Scientist: How does a nanobody grip a helical surface that mixes acidic side chains with hydrocarbon and a nearby arginine? The target is an HTH arsR-type domain-containing protein.

Its sequence is: MDSVELLLHPVRLRIVQTFLGDRTLTTSELSAELDDIPPGSLYRHVARMVDAEVLEIVAERRIRGTIERTYRLRLTAAQITPEQLATMSTEDHRRAFTAFVAGLLADFDRYLERDEIDYVRDGVGYRVAGMWLDDAEFIEFIEDLSRVVAPRLANGPAPGRVRRTVRTFHIPAGPDPTPEPPATDERE

The starting nanobody is: DVQLVESGGGLVQPGGSLRLSCAASGDTSGILSMGWYRQAPGKQRELVATIRLSGRTNYADSVKGRFTISRDNAKNTVYLQMNSLRPEDTAVYYCNAYKLLGGWGAKDYWGQGTLVTVSS

Predicted structure:
């Protein structure tokens, strides 16, 4: 299965997002976190992701005559690469964006179900920025963000750590940076 | 994956010059910066110079004014011109590439190293 097609499915993207942060999870633990997904459907998606080597089995143990498997995400296989982005159709990009947003909505709905919430302490924010950058400045911005984020991705679970998720989305959102040559005022 | 192949190392007298080169091959999409690090016997690997895709450079203080890093983005090749070499520049020099993966993850790729010896 093409990794792009695997990752454009909303349920499978939610599974990927649940594993982010170098987590290992059993199917029971995953089902508890994704409790709005029927277990049979969830298990079929997990099986497909293992077959596609996006998830890997890292442990097995016998519990009451059944086998409990523990999984981990193969992070490089679970991401759409720059090469893949360049070849995706407009419709593929619409699907990717829809899956990205659906995962965010689901995670936020689950967060809001917590018994006690401190939004400010938890870092909740609806942050938008418009930045005027040329191509070289934008590439430097992307590298700077990567160098801030990537070292924190090496952290694993530990006492006192809380798993935090960050999502970013970047598009040009203004006028063409190259002005149209002839400007005529034909109104009036 | 990315493969990095260094060349240009060797033996040179103090005050001499060498030019190192490093070609990146394989899956080179997403490489943001390239650079050179060095490791002398018994010491930690240290930064020598980096160059970003934008052309912005950064140098260790110990090599400023003597070393020049440059890059051919079309060939995914980075160069280090080393002038006024000193015995303390003796080290194995490693090429590095910093590549953004599909998400915010990134990976450093390293070459095999090329030995530079500065000795009379």
């Amino acid at each position: 299965m093409d990794s792009v097609e695997l990752l454009l499915h909303p349920v499978r993207l939610r599974i990927v997002q649940t594993f982010l942060g170098d987590r290992t999870l059993t199917t029971s633990e995953l089902s508890a976190e994704l409790d709005d997904i029927p277990p049979g459907s969830l298990y079929r998606h997990v099986a497909r992701m293992v077959d596609a080597e996006v998830l890997e089995i890292v442990a097995e143990r016998r519990i009451r005559g059944t086998i409990e498997r523990t999984y981990r995400l193969r992070l490089t296989a679970a991401q759409i690469t720059p090469e893949q982005l360049a070849t995706m159709s407009t419709e593929d990009h619409r699907r990717a964006f829809t899956a990205f947003v659906a995962g965010l909505l689901a995670d936020f709905d689950r967060y809001l179900e917590r018994d006690e919430i401190d939004y400010v302490r938890d870092g909740v924010g609806y942050r938008v920025a418009g930045m005027w950058l040329d191509d070289a400045e934008f590439i430097e911005f992307i590298e700077d963000l990567s160098r801030v984020v990537a070292p924190r991705l090496a952290n694993g679970p530990a006492p006192g750590r809380v798993r935090r998720t960050v999502r970013t989305f970047h598009i040009p959102a203004g006028p063409d940076p190259t002005p149209e040559p002839p400007a005529t005022d034909e109104r009036e | 994956d990315v493969q990095l192949v260094e060349s240009g190392g060797g033996l040179v007298q103090p005050g001499g010059s060498l030019r190192l080169s490093c070609a990146a091959s394989g899956d080179t999409s997403g490489i943001l910066s390239m650079g050179w690090y060095r490791q002398a016997p018994g010491k930690q690997r240290e930064l020598v110079a980096t160059i970003r895709l934008s052309g912005r450079t950064n140098y260790a203080d110990s090599v400023k004014g003597r070393f020049t890093i440059s890059r051919d983005n079309a060939k995914n090749t980075v160069y280090l011109q080393m002038n006024s070499l000193r015995p303390e520049d003796t080290a194995v020099y490693y090429c590095n590439a910093y590549k953004l993966l599909g998400g915010w993850g990134a990976k450093d790729y390293w070459g095999q190293g090329t030995l530079v010896t500065v000795s009379s």

Colleague: In that design, CDR1 and CDR2 meet target E140, E143 and D144, while CDR3 reaches L145, V149 and T168. Numbering is sequential along each chain, without an antibody scheme. All structures and outcomes here are computed estimates, and none is measured.

Scientist: Taking the start as the incumbent, describe the change in predicted affinity from the binder replacements L32F, R56V and L100F.

Colleague: Predicted affinity falls sharply, and the candidate finds no reliable placement. In the incumbent, CDR1's L32 rests against target E143, CDR2's R56 forms a salt bridge with E140, and CDR3's L100 grazes P82, I142 and S146. Valine cannot keep that bridge, and the phenylalanines may crowd the interface, but these effects are inseparable.

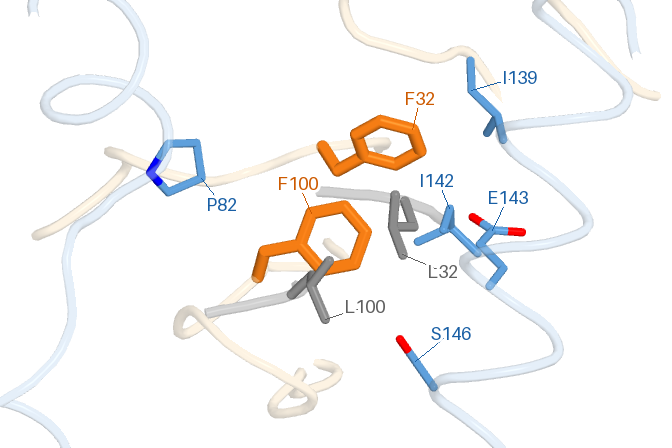
Binder L100F and L32F near target P82, I139, I142, E143 and S146, with old side chains gray, new ones orange and target residues blue. These views use one predicted model apiece and draw its polar contacts as dashes; the description keeps to bonds found in a majority of the models.

Scientist: True or false: with Y98L, L100D and G102N in CDR3, the binder is no longer predicted to bind as well as the incumbent.

Colleague: True, it is expected to bind far less well, with no trustworthy pose. Binder Y98 lies against target E143, S146 and R147, hydrogen bonding to S146, and G102's backbone bonds to Q79. Leucine gives up the broad ring, aspartate brings charge near hydrophobic I142, and asparagine restricts the backbone. Any of these could matter.

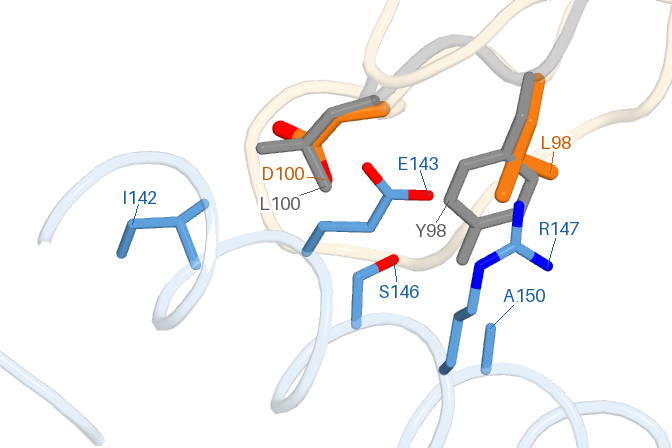
Y98L and L100D overlaid on the incumbent's pose, near target I142, E143, S146, R147 and A150.

Scientist: Do D27Y in CDR1 and G105L in CDR3 leave predicted affinity intact?

Colleague: It actually increases, and this candidate becomes the incumbent. Binder D27 sits near the like charge of target E83, which neutral tyrosine only brushes. G105 hardly reaches target L153, whereas leucine nestles against L75, T76 and Q79. Less repulsion and more buried surface plausibly outweigh the hydrogen bonds lost from binder S33 to target R147 and from G102 to Q79.

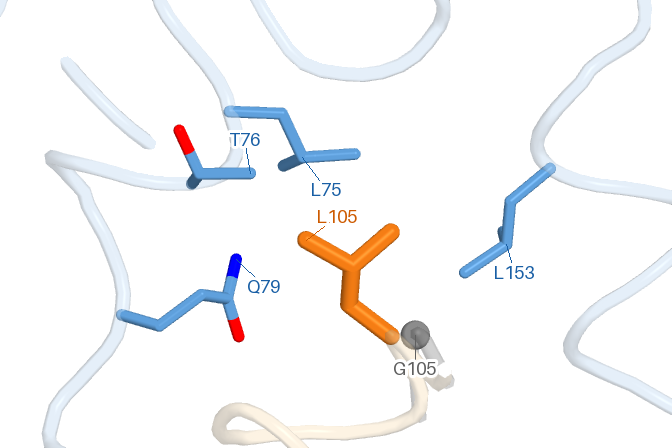
G105L with target L75, T76, Q79 and L153.

Scientist: Can you tell me whether S29D, R52Y and Y98R improve or worsen predicted binding?

Colleague: They worsen it greatly, leaving the pose uncertain. CDR1's S29 touches target E83, CDR2's R52 forms a salt bridge with D144, and Y98 lies against R147. The replacements would put acid beside acid, remove the bridge, and put arginine beside arginine, so several electrostatic penalties may combine.

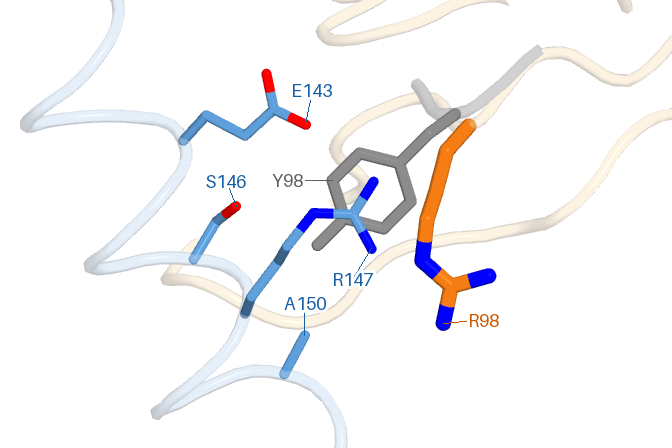
Y98R overlaid on the incumbent's pose, near target E143, S146, R147 and A150.

Scientist: What happens to predicted affinity with R52Y, L100I and L105E?

Colleague: It falls steeply, and the model cannot settle on a complex. Tyrosine again removes the charge that binder R52 offers target D144, while glutamate replaces the leucine lying against L75, T76 and Q79. L100I looks milder, changing the branching of a side chain with little contact, though its effect is not isolated.

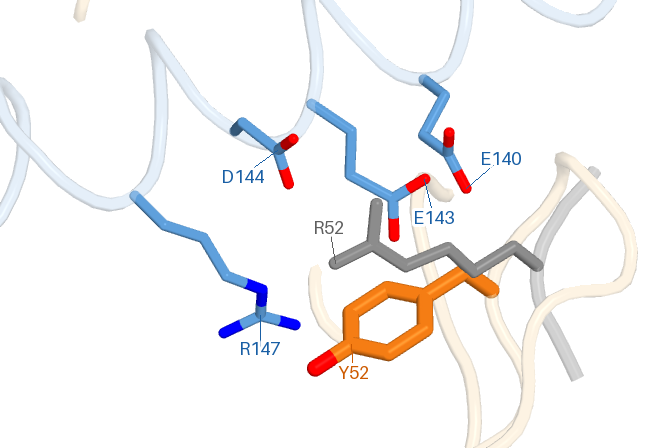
R52Y with target E140, E143, D144 and R147.

Scientist: True or false: with Y27F and Y98F, predicted binding falls short of the incumbent's.

Colleague: False; it is predicted to bind about as well, and the incumbent stays. Binder residue 27 loses its faint contact with target E83. F98 cannot hydrogen bond to S146, but still covers E143, S146 and R147. That suggests both hydroxyls are dispensable.

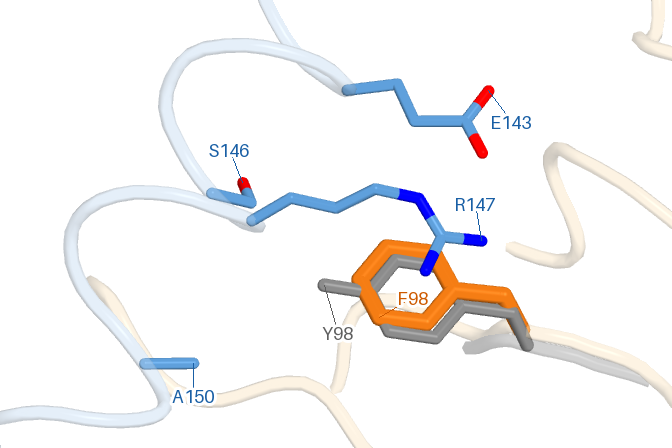
Y98F with target E143, S146, R147 and A150.

Scientist: Is predicted affinity preserved with G102A and W104F in CDR3?

Colleague: It increases, and both replacements carry forward. Binder G102 only skims target residues Q79 through P82, whereas alanine sits against Q79 and T81. Phenylalanine keeps tryptophan's contacts with L145, V149 and T168. Elsewhere, binder S29's contact and K99's salt bridge with target E83 disappear, as does R52's close approach to R147. The added methyl, a better-fitting ring or reduced repulsion could explain the gain.

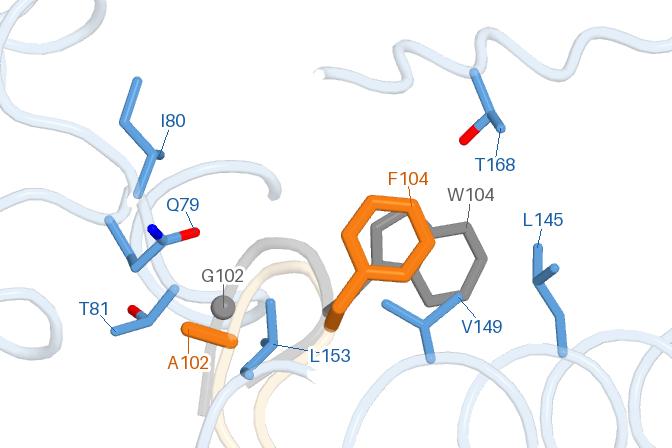
W104F and G102A with target Q79, I80, T81, L145, V149, L153 and T168.

Scientist: Do S33T, S54K and Y98F help or hurt predicted binding?

Colleague: They help, giving a new incumbent. In CDR1, T33 keeps serine's hydrogen bond to target E143 and adds one involving backbone. In CDR2, K54 trades serine's bond to E140 for contact with A136, and its positive charge may suit these acidic surroundings. F98 keeps E143 and R147 without the bond to S146. Since Y98F appears in an earlier neutral pair, the other replacements are likelier contributors, though neither is isolated.

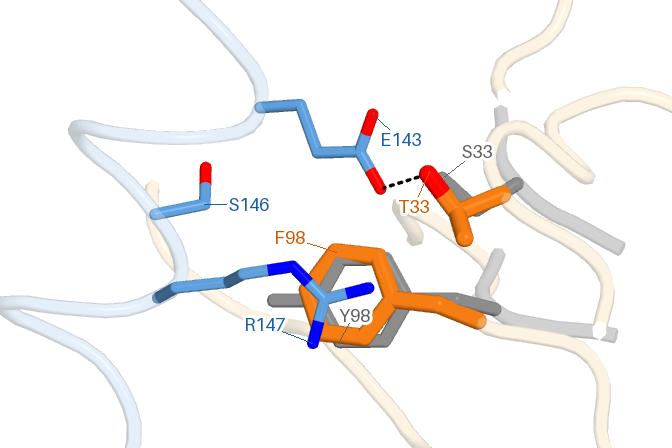
Y98F and S33T with target E143, S146 and R147.

Scientist: Describe how predicted affinity responds to L32Y and F104R.

Colleague: It falls a long way, with no dependable pose. Binder F104 lies on target L145, V149 and T168, a largely nonpolar patch that offers little to compensate a buried arginine charge. Tyrosine also adds bulk where L32 meets E143, so either replacement could be responsible.

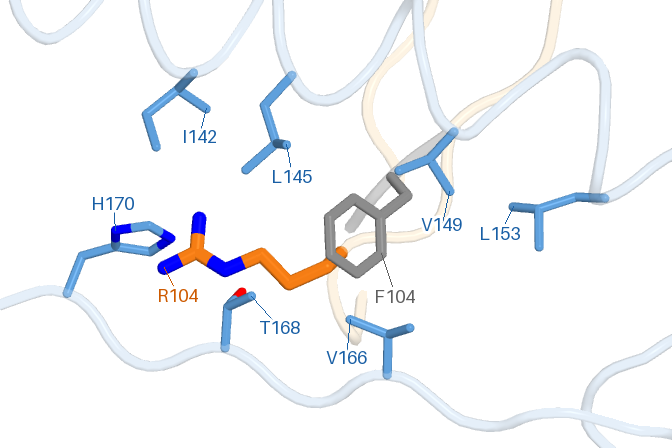
F104R with target I142, L145, V149, L153, V166, T168 and H170.

Scientist: True or false: with K54S, A102G and L105G, the binder is expected to bind less well than the incumbent.

Colleague: True, far less well. These reversions restore hydrogen bonds from binder S54 to target E140 and from G102's backbone to Q79, and L32 gains contact with I139. But the side-chain packing against A136, T81, L75 and T76 goes, and G105 merely grazes Q79. The recovered bonds apparently cannot make up for that, and two glycines may also loosen CDR3.

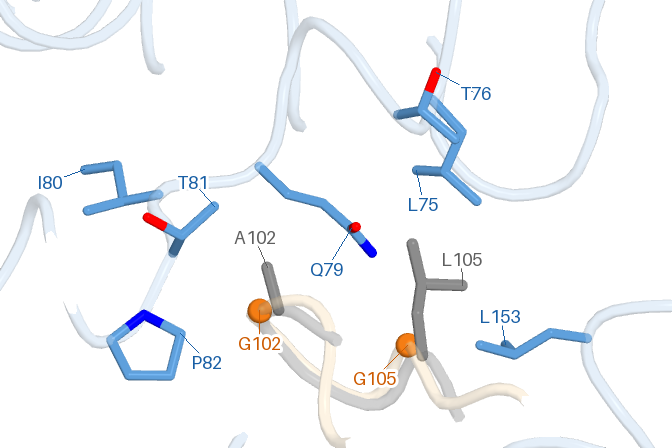
A102G and L105G with target L75, T76, Q79, I80, T81, P82 and L153.

Scientist: Do L32A and L105T leave predicted affinity intact?

Colleague: No, it drops. Binder A32 still meets target E143, but T105 only brushes Q79 and S146, giving up leucine's hold on L75 and T76. A102 also loses T81. CDR2's contacts rearrange: L53 gains A136 and a backbone hydrogen bond to E140, K54 forms a salt bridge with D134, and R56 loses its bridge to E140. Thinner CDR3 packing is a plausible cause, though not the only one.

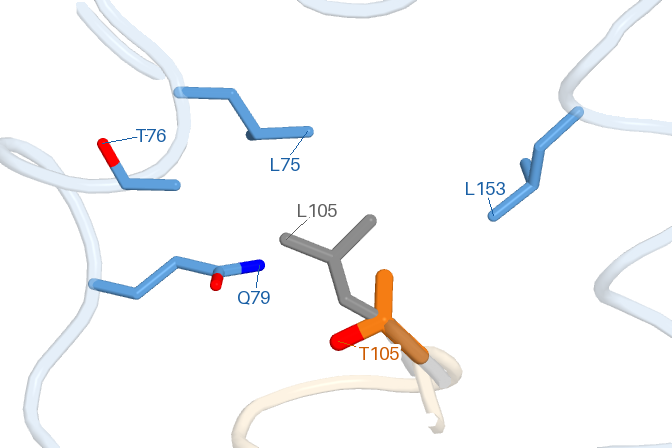
L105T with target L75, T76, Q79 and L153.

Scientist: Can you tell me whether L101Q and A106V in CDR3 improve or worsen predicted binding?

Colleague: Neither; they look neutral, so the incumbent remains. Binder residue 101 scarcely meets target P82 as either leucine or glutamine. Valine at 106 turns a glancing contact with A150 into closer packing, and the contacts do not explain why that brings no net gain.

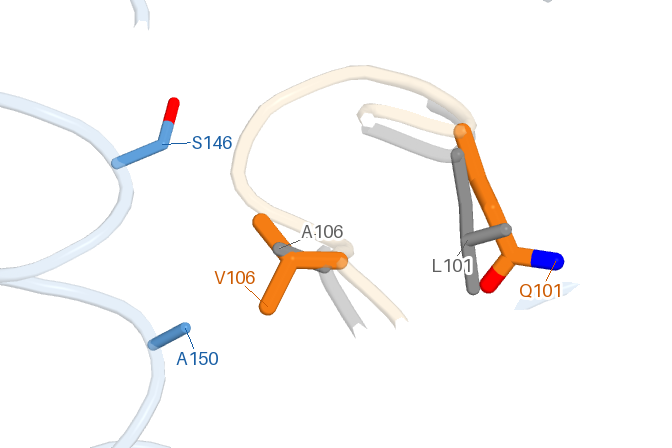
A106V and L101Q with target S146 and A150.

Scientist: What change in predicted affinity follows R52L and R56Y?

Colleague: It falls sharply, and no convincing pose emerges. In the incumbent, binder R52 lies against target E140 and forms salt bridges with E143 and D144, while R56 bridges to E140. Neither leucine nor tyrosine can pair with those charges, which suggests that this acidic stretch needs at least one of the arginines.

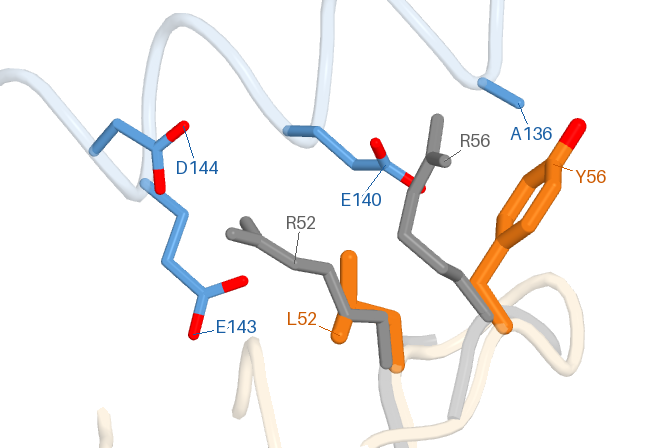
R52L and R56Y overlaid on the incumbent's pose, near target A136, E140, E143 and D144.

Scientist: True or false: with T33S, F98Y and L105P, the binder no longer matches the incumbent's predicted affinity.

Colleague: True, it falls far short, and its placement is unresolved. Binder T33 hydrogen bonds to target E143, and F98 covers E143 and R147, but serine and tyrosine serve there in earlier incumbents. Proline is therefore the likelier problem: it constrains the backbone and lacks leucine's reach toward L75, T76 and Q79.

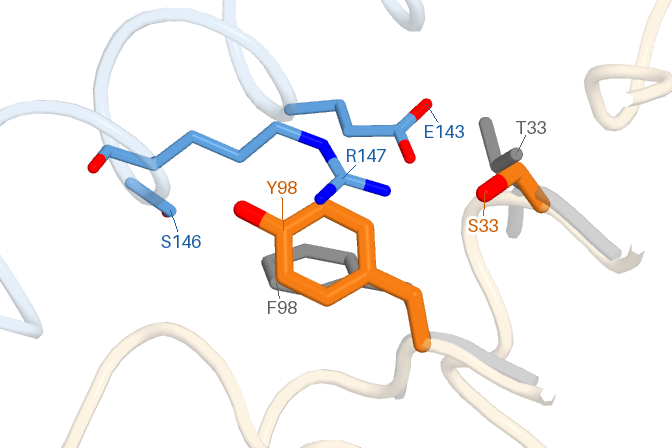
F98Y and T33S overlaid on the incumbent's pose, near target E143, S146 and R147.

Scientist: Does predicted affinity stay intact with G103F and F104W in CDR3?

Colleague: No, it drops. Binder G103 just skims target Q79, whereas phenylalanine reaches H170. Tryptophan keeps L145, V149 and T168 and adds V166, while A102 loses T81. The added contacts do not explain a decline, but two large neighboring rings may strain the loop.

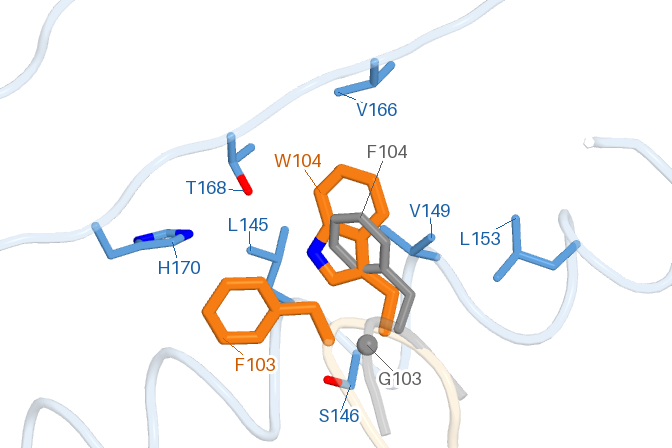
F104W and G103F with target L145, S146, V149, L153, V166, T168 and H170.

Scientist: Which design comes out best overall?

Colleague: The one carrying D27Y, S33T, S54K, Y98F, G102A, W104F and G105L. It is predicted to bind far better than the start, with moderate confidence in the modelled interface.

Its sequence is: DVQLVESGGGLVQPGGSLRLSCAASGYTSGILTMGWYRQAPGKQRELVATIRLKGRTNYADSVKGRFTISRDNAKNTVYLQMNSLRPEDTAVYYCNAFKLLAGFLAKDYWGQGTLVTVSS

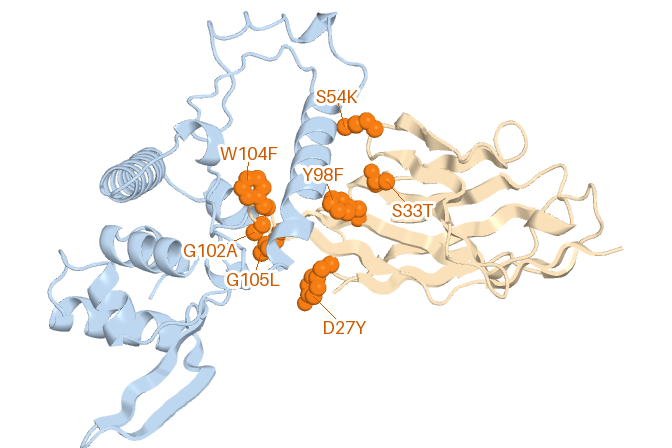
The final complex, with the target pale blue, the binder pale orange and side chains that differ from the start as orange spheres.

Scientist: So what does this target want from a binder?

Colleague: The predictions favor positive charge toward its acidic helix and fitted nonpolar side chains in CDR3. Binder R52 and R56 pair with target E140, E143 and D144, supported by T33's hydrogen bonds and L32's packing at E143, L53 against I139, and K54 against A136. An aromatic ring at binder position 98 covers E143 and R147 and appears not to need a hydroxyl. Small A102 meets target Q79 and T81, F104 covers L145, V149 and T168, and L105 reaches L75, T76 and Q79.

The predictions argue against removing the arginines, placing acids near target E83, charging binder positions 98, 104 or 105, shortening L105, or adding large rings at 32 or 103. Because every candidate combines replacements, these preferences are inferences from groups of changes.